# Mutating a nanobody against ThiS

The target is the thiamine biosynthesis protein ThiS from Neorickettsia.

Target sequence: MSDKEKIIINVNGDNIAVEPGTTLSDLVHLLKLDTSQMAVELNQIIIPRSLYGEHVLKAGDSVEIVEFVGGG

Starting nanobody, numbered sequentially along its chain: QVQLQESGGGLVMTGGSLRLSCAVSGRTFTVLSVAWFRQAPGKEREFVSGMAIILGPTYSADSVKDRFTISRDKTKNTVYLQMNSLKPEDTAVYYCAASYISISGPGFDESDADYWGQGTQVTVSS

This is the structural model for those sequences.
């Protein structure tokens, strides 16, 4: 529906629009990220990868995605 | 409702360097990737380099990946293309494009681009 409202969330300091009902799992898929090498904080709480599908995003949510870098 | 404005094109000698800028404005929260394309006279428009807005993975065509670097200044909402070791075959109109789709590889298709800039001419002379 063309009138469906989108929500705005903040991801790593950038505002992006997603559909209502988007989960953390949907978000990482939308961004095409390899979740095996990263950690996600939702509103400053680390969310285990196994629970991404259980966290529905809300307008104004702050998501921080941190990529693990191998030893140097 | 996304506007792209390229700048930084011009004439440069073989072996020289040039930095292109793409200022992104408007509904920037809808943009998940930005890419540079180029079109030489008589040729199809081709992907040059692109990046995802989140975490910023970057991808470049094989012909330029050792010489061109894409980057972003999030405070200015500006994407850059640093072009080093320029060759006459790099002569083209360079276009900035923005997309609602995040980039995941160098096969980013121009049909995936949702907005285009006007283009900036780069001419590399001997």
């Amino acid at each position: 529906m063309s009138d469906k409202e989108k929500i705005i969330i903040n991801v790593n300091g950038d505002n992006i629009a997603v559909e209502p009902g988007t989960t953390l799992s949907d978000l990482v898929h939308l961004l095409k990220l390899d979740t095996s090498q990263m950690a996600v904080e939702l509103n400053q709480i680390i969310i285990p990868r196994s629970l991404y599908g259980e966290h529905v995003l809300k307008a104004g949510d702050s998501v921080e995605i941190v990529e693990f870098v191998g030893g140097g | 409702q996304v506007q792209l404005q390229e700048s930084g094109g011009g004439l440069v000698m073989t072996g020289g360097s040039l930095r292109l800028s793409c200022a992104v404005s408007g509904r920037t929260f809808t943009v998940l990737s930005v890419a540079w394309f180029r079109q030489a006279p008589g040729k199809e428009r081709e992907f040059v380099s692109g990046m995802a807005i989140i975490l910023g993975p970057t991808y470049s065509a094989d012909s330029v990946k050792d010489r061109f670097t894409i980057s972003r200044d999030k405070t200015k909402n500006t994407v850059y293309l640093q072009m080093n070791s320029l060759k006459p075959e790099d002569t083209a109109v360079y276009y900035c494009a923005a997309s609602y789709i995040s980039i995941s590889g160098p096969g980013f298709d121009e049909s995936d681009a949702d907005y285009w800039g006007q283009g900036t001419q780069v001419t590399v002379s001997s």

All structures and binding changes described here are computed predictions, not experimental observations.

1. The first variant mutates the binder's Leu55 to Phe, Ile101 to Val and Ser104 to Arg, and predicted binding is reduced. Originally, Leu55 in CDR2 rests against target Leu33 and Ile65, while in CDR3, Ser104 contacts target Lys32 and Ile101 grazes it. Arginine might repel that lysine, but the variant has no reliable modelled complex to check.

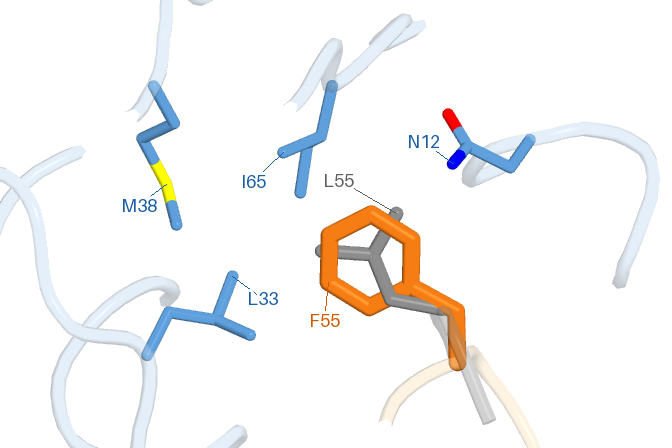
Leu55 to Phe, with the old side chain gray, the new one orange, and target Asn12, Leu33, Met38 and Ile65 blue. The close-ups each come from a single predicted structure, whose polar contacts are dashed; the text counts only contacts that most of the models share.

2. With Leu55 to Phe alone, computed binding also goes down. The new contacts are uncertain, but a rigid aromatic ring may be too bulky for the space leucine occupies beside target Leu33 and Ile65. The starting design stays.

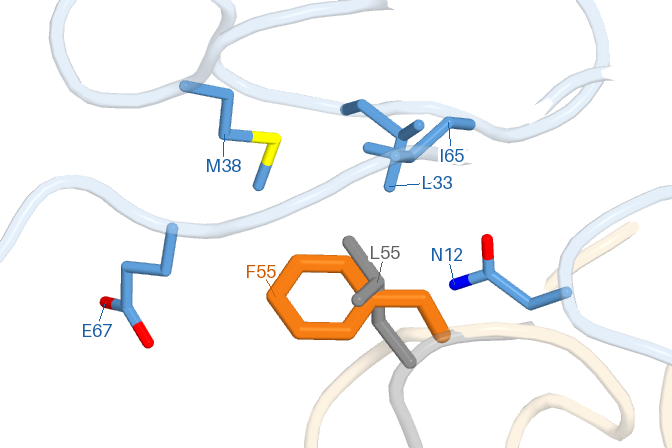
Leu55 to Phe near target Asn12, Leu33, Met38, Ile65 and Glu67.

3. Ser104 to Val improves predicted binding, giving a new best design so far. Both side chains lie against target Lys32, and valine plausibly makes a better partner for the hydrocarbon stretch of that lysine. The gain comes although binder Leu32 loses its packing with target Leu30, and binder Ile53 eases away from target Asp14.

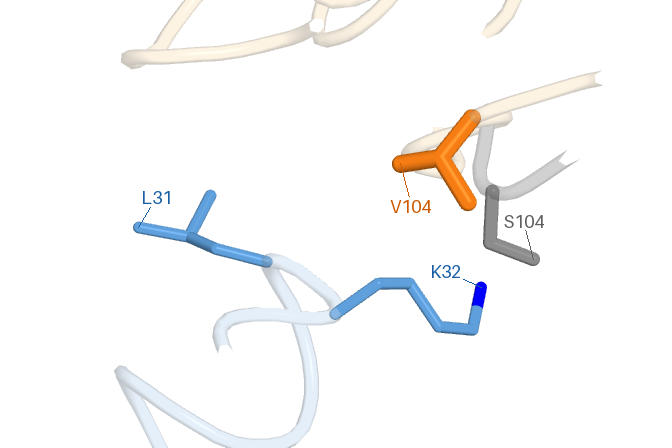
Ser104 to Val beside target Leu31 and Lys32.

4. Adding Leu32 to Met, Ile53 to Val and Leu55 to Pro sharply reduces predicted binding. Beforehand, Leu32 in CDR1 meets target Ile16 and Leu31, Ile53 brushes target Asp14, and Leu55 lies against target Ile65 and Glu67. Proline restricts the backbone and could distort CDR2, but no dependable structure emerges, and any of the three could be responsible.

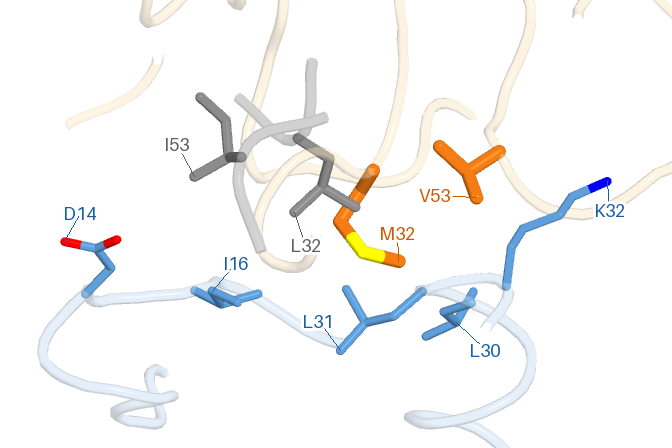
Leu32 to Met and Ile53 to Val, with target Asp14, Ile16, Leu30, Leu31 and Lys32.

5. Ile54 to Ala sends computed binding far down. This CDR2 isoleucine nestles against target Val11, Asp14 and Leu31. The variant cannot be placed with confidence, but alanine's lone methyl group probably leaves much of that largely nonpolar patch uncovered.

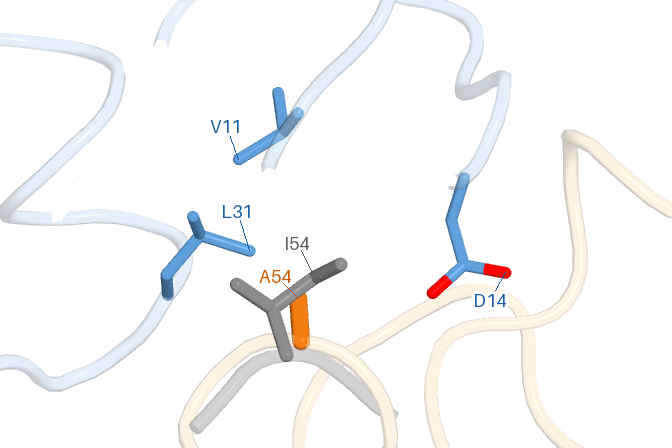
Ile54 to Ala, overlaid on the earlier pose, with target Val11, Asp14 and Leu31.

6. Leu32 to Phe, Ile53 to Arg and Ile54 to Leu together greatly reduce predicted binding. Binder Leu32 and Ile54 both contact target Leu31, so reshaping them may disrupt a shared hydrophobic cluster. Arg53 could in principle pair with target Asp14, but no trustworthy complex shows this.

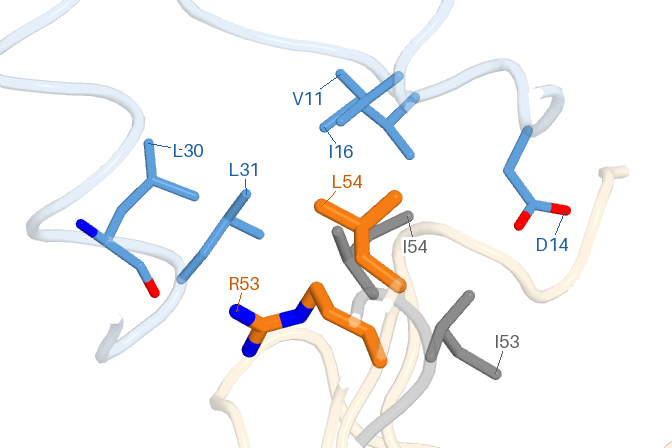
Ile54 to Leu and Ile53 to Arg, overlaid on the earlier pose, with target Val11, Asp14, Ile16, Leu30 and Leu31.

7. The next variant combines Leu32 to Ile, Leu55 to Ile and Ser102 to Leu, and computed binding drops steeply. Ser102 in CDR3 sits against target Leu31 and hydrogen bonds to its backbone, while its own backbone bonds to target Lys32. Leucine lacks serine's hydroxyl, and the two isoleucines branch closer to the backbone than the leucines they replace. Either could hurt, though the new geometry is unresolved.

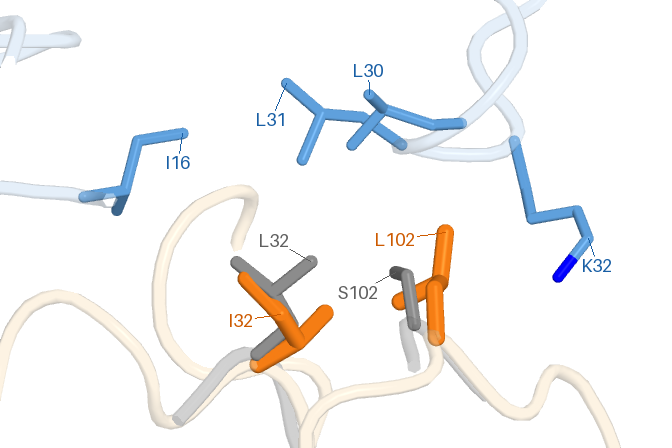
Ser102 to Leu and Leu32 to Ile, overlaid on the earlier pose, with target Ile16, Leu30, Leu31 and Lys32.

8. With Ile53 to Met, predicted binding is strongly reduced. Both side chains only graze target Asp14, so the contacts do not explain the loss. A residue with little direct contact is not necessarily free to change.

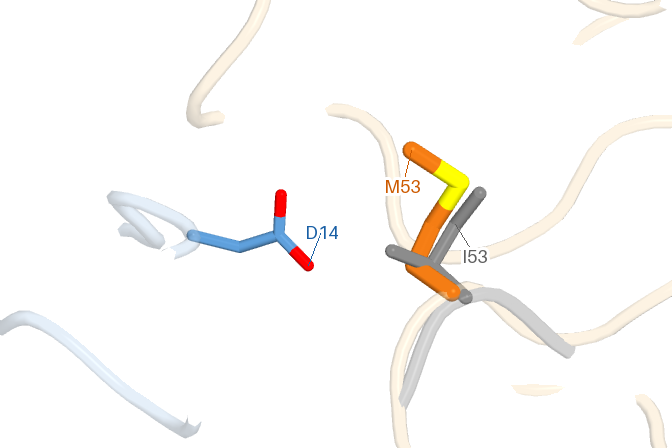
Ile53 to Met beside target Asp14.

9. Phe29 to Tyr, Ile54 to Phe and Ser102 to Arg bring a large fall in computed binding. Phe29 in CDR1 lies along target Ile8, Asn15, Ile16 and Ala17, forming a backbone-to-backbone hydrogen bond with the last. All three mutations enlarge contacting side chains, so crowding is plausible, although no reliable arrangement is found.

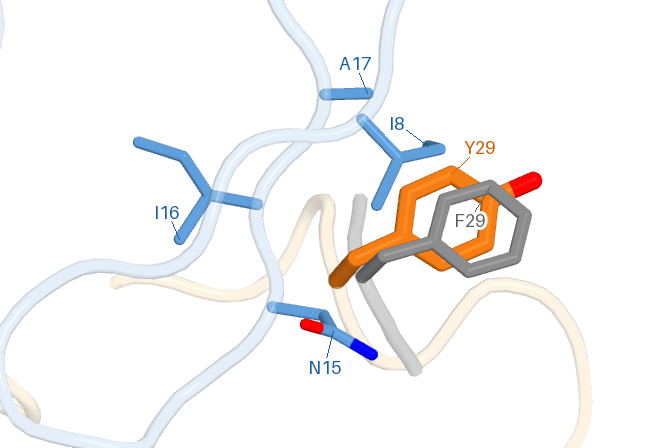
Phe29 to Tyr with target Ile8, Asn15, Ile16 and Ala17.

10. Combining Ile54 to Met, Ser102 to Thr and Val104 to Gly leaves predicted binding much reduced. Glycine removes the side chain that meets target Lys32, methionine is more flexible than the isoleucine beside target Val11, and threonine adds a methyl group near target Leu31. Their effects cannot be separated, and the binder's placement is uncertain.

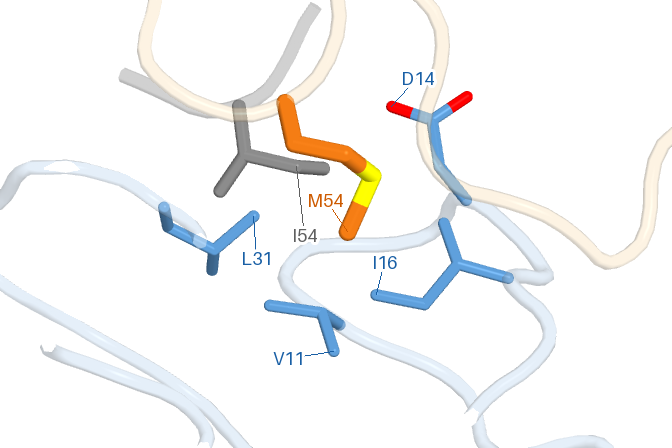
Ile54 to Met, overlaid on the earlier pose, with target Val11, Asp14, Ile16 and Leu31.

11. With Phe29 to Asp, Tyr100 to Glu and Ala113 to Ser, computed binding goes up, and all three are carried forward. Asp29 touches the same four target residues as phenylalanine and keeps the backbone hydrogen bond to target Ala17, suggesting that the ring is dispensable. Binder positions 100 and 113 have no consistent target contact before or after. The contacts therefore leave the source of the gain unclear.

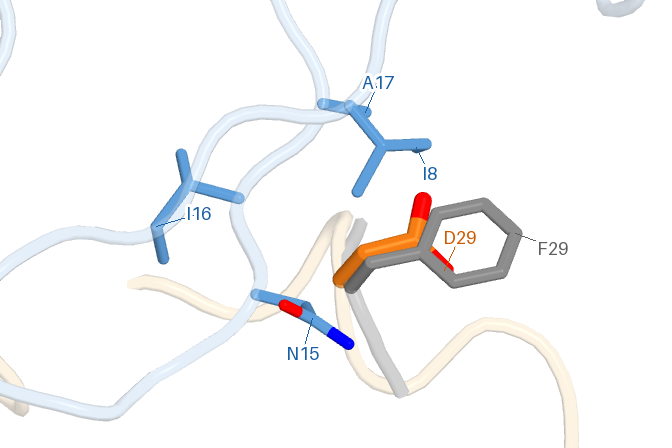
Phe29 to Asp with target Ile8, Asn15, Ile16 and Ala17.

12. Asp29 to His, Thr30 to Tyr and Ile54 to Phe put predicted binding far below that of the best design so far. Thr30 only skims target Ala17 beforehand, and the variant yields no dependable complex. As in variant 9, a ring at position 54 may fit poorly against target Val11 and Leu31, but the larger CDR1 side chains could also contribute.

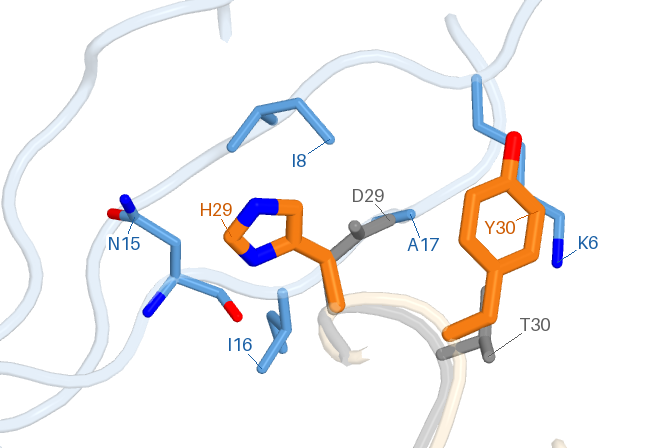
Asp29 to His and Thr30 to Tyr, with target Lys6, Ile8, Asn15, Ile16 and Ala17.

13. Ser111 to Asp leaves predicted binding essentially unchanged and is not kept. Neither side chain at this CDR3 position steadily touches the target, which may be why the added charge matters little.

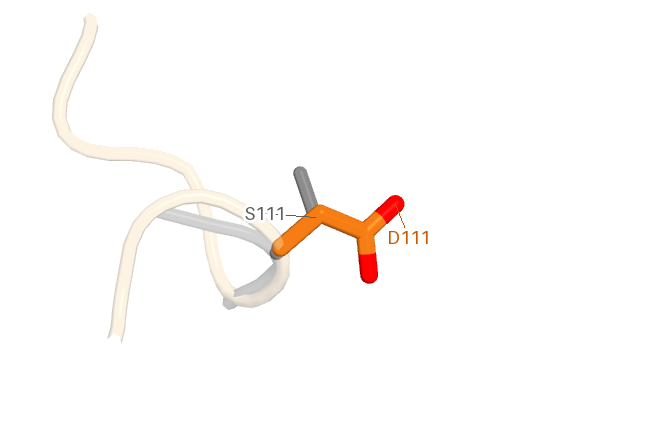
Ser111 to Asp, with no target residue near enough to draw.

14. After Arg27 to Gly, Leu32 to Phe and Ser102 to Ile, computed binding goes down sharply. Glycine cannot keep Arg27's salt bridge to target Asp3, and isoleucine has no hydroxyl to offer the backbone of target Leu31. Phenylalanine may also crowd Leu32's site, now formed by target Ile16, Leu30 and Leu31. Without a credible structure, these remain possible causes.

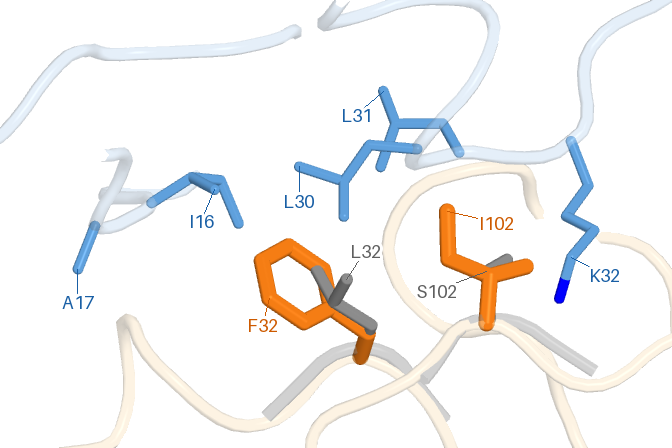
Ser102 to Ile and Leu32 to Phe, overlaid on the earlier pose, with target Ile16, Ala17, Leu30, Leu31 and Lys32.

15. Gly56 to Arg, Gly105 to Asp and Ser111 to Asp improve predicted binding, and this variant becomes the best design so far. Where Gly56 in CDR2 has no lasting contact, Arg56 hydrogen bonds to the backbone of target Lys32, lies against target Leu33 and forms a salt bridge with target Glu67. Binder Leu55 also regains target Leu33. Neither aspartate steadily engages the target, and Asp111 alone makes little difference. Arginine, with its long nonpolar stem and charged tip, is thus the likeliest contributor, though no variant isolates it.

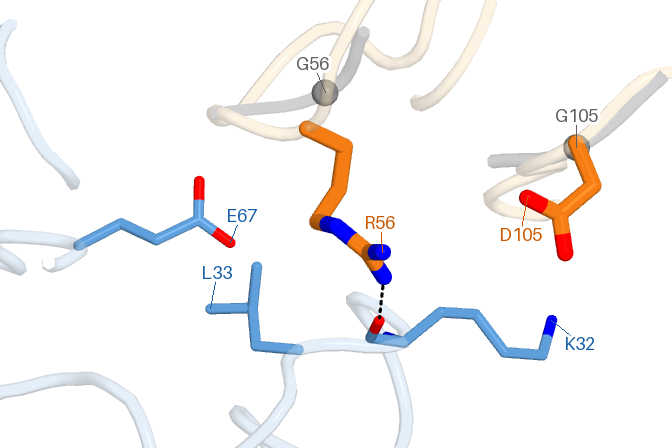
Gly56 to Arg and Gly105 to Asp, with target Lys32, Leu33 and Glu67.

16. Ile54 to Leu greatly reduces predicted binding. Leucine reaches the same target residues as isoleucine, now Val11, Asp14, Ile16 and Leu31, but neighbouring binder Leu55 loses contact with target Glu67. Because the two side chains are isomers, the result suggests that branching and exact fit matter here beyond hydrophobicity.

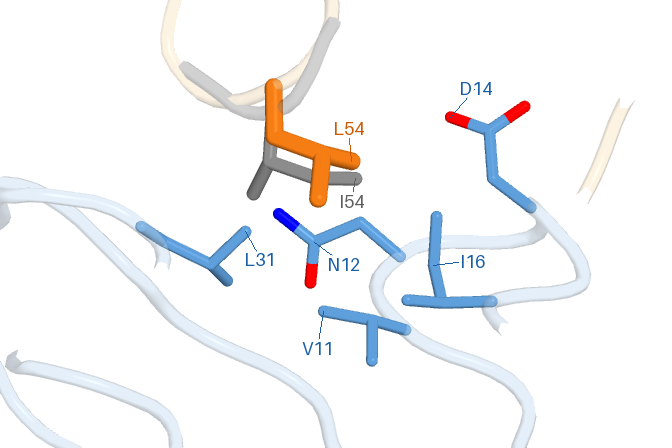
Ile54 to Leu among target Val11, Asn12, Asp14, Ile16 and Leu31.

17. With Ile54 to Val, Leu55 to Ile and Ser102 to Ala, computed binding falls a long way. Val54 no longer reaches target Asp14, and Ile55 misses target Glu67. Ala102 touches target Leu31 and Lys32 and keeps its backbone bond to the lysine, but the hydrogen bond to the leucine's backbone disappears. Binder Arg56 also loses its hydrogen bond to target Lys32, and binder Lys74 its packing against target Asp14. These scattered losses probably add up.

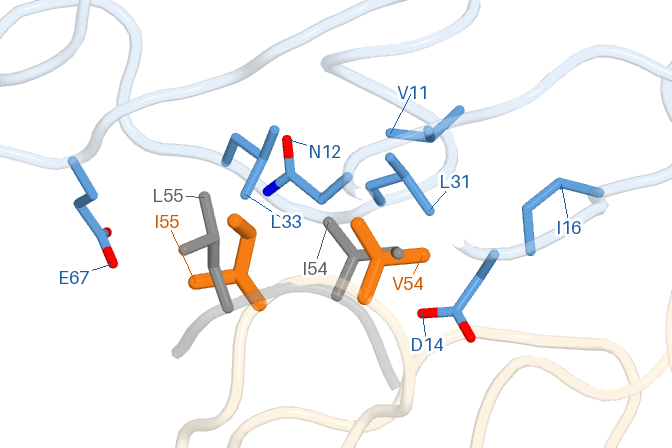
Ile54 to Val and Leu55 to Ile, with target Val11, Asn12, Asp14, Ile16, Leu31, Leu33 and Glu67.

The best design overall is variant 15, with a confidently modelled interface and predicted binding greatly improved over the start. It carries Phe29 to Asp, Gly56 to Arg, Tyr100 to Glu, Ser104 to Val, Gly105 to Asp, Ser111 to Asp and Ala113 to Ser.

Final sequence: QVQLQESGGGLVMTGGSLRLSCAVSGRTDTVLSVAWFRQAPGKEREFVSGMAIILRPTYSADSVKDRFTISRDKTKNTVYLQMNSLKPEDTAVYYCAASEISIVDPGFDEDDSDYWGQGTQVTVSS

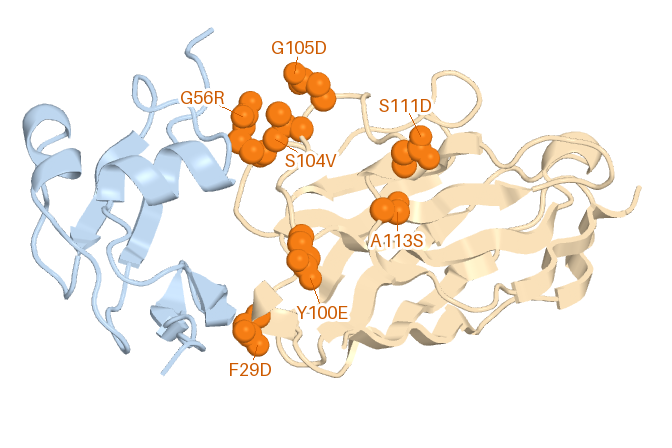
The final complex, with the target pale blue, the binder pale orange and side chains that differ from the start as orange spheres.

The predictions favor closely fitted aliphatic side chains over the target's nonpolar surface: Ile54 against target Val11, Ile16 and Leu31, Leu32 against target Ile16, Leu30 and Leu31, and Leu55 against target Leu33 and Ile65. A small hydrophobic residue, Val104, suits target Lys32.

Around these, they favor polar partners: Ser102 for the backbone of target Leu31, and probably Arg56 for target Glu67. Binder position 29 bonds through its backbone to target Ala17 with either phenylalanine or aspartate. Framework Arg72 and Lys74, never mutated, form salt bridges with target Asp14, and Lys74 also bonds to the backbone of target Asn12.

In the binder, the predictions argue against shrinking or rebranching Ile54, placing phenylalanine at 55, or placing methionine at 53. Replacing Leu32 or Ser102 also looks unfavorable, though that evidence comes only from variants with several mutations.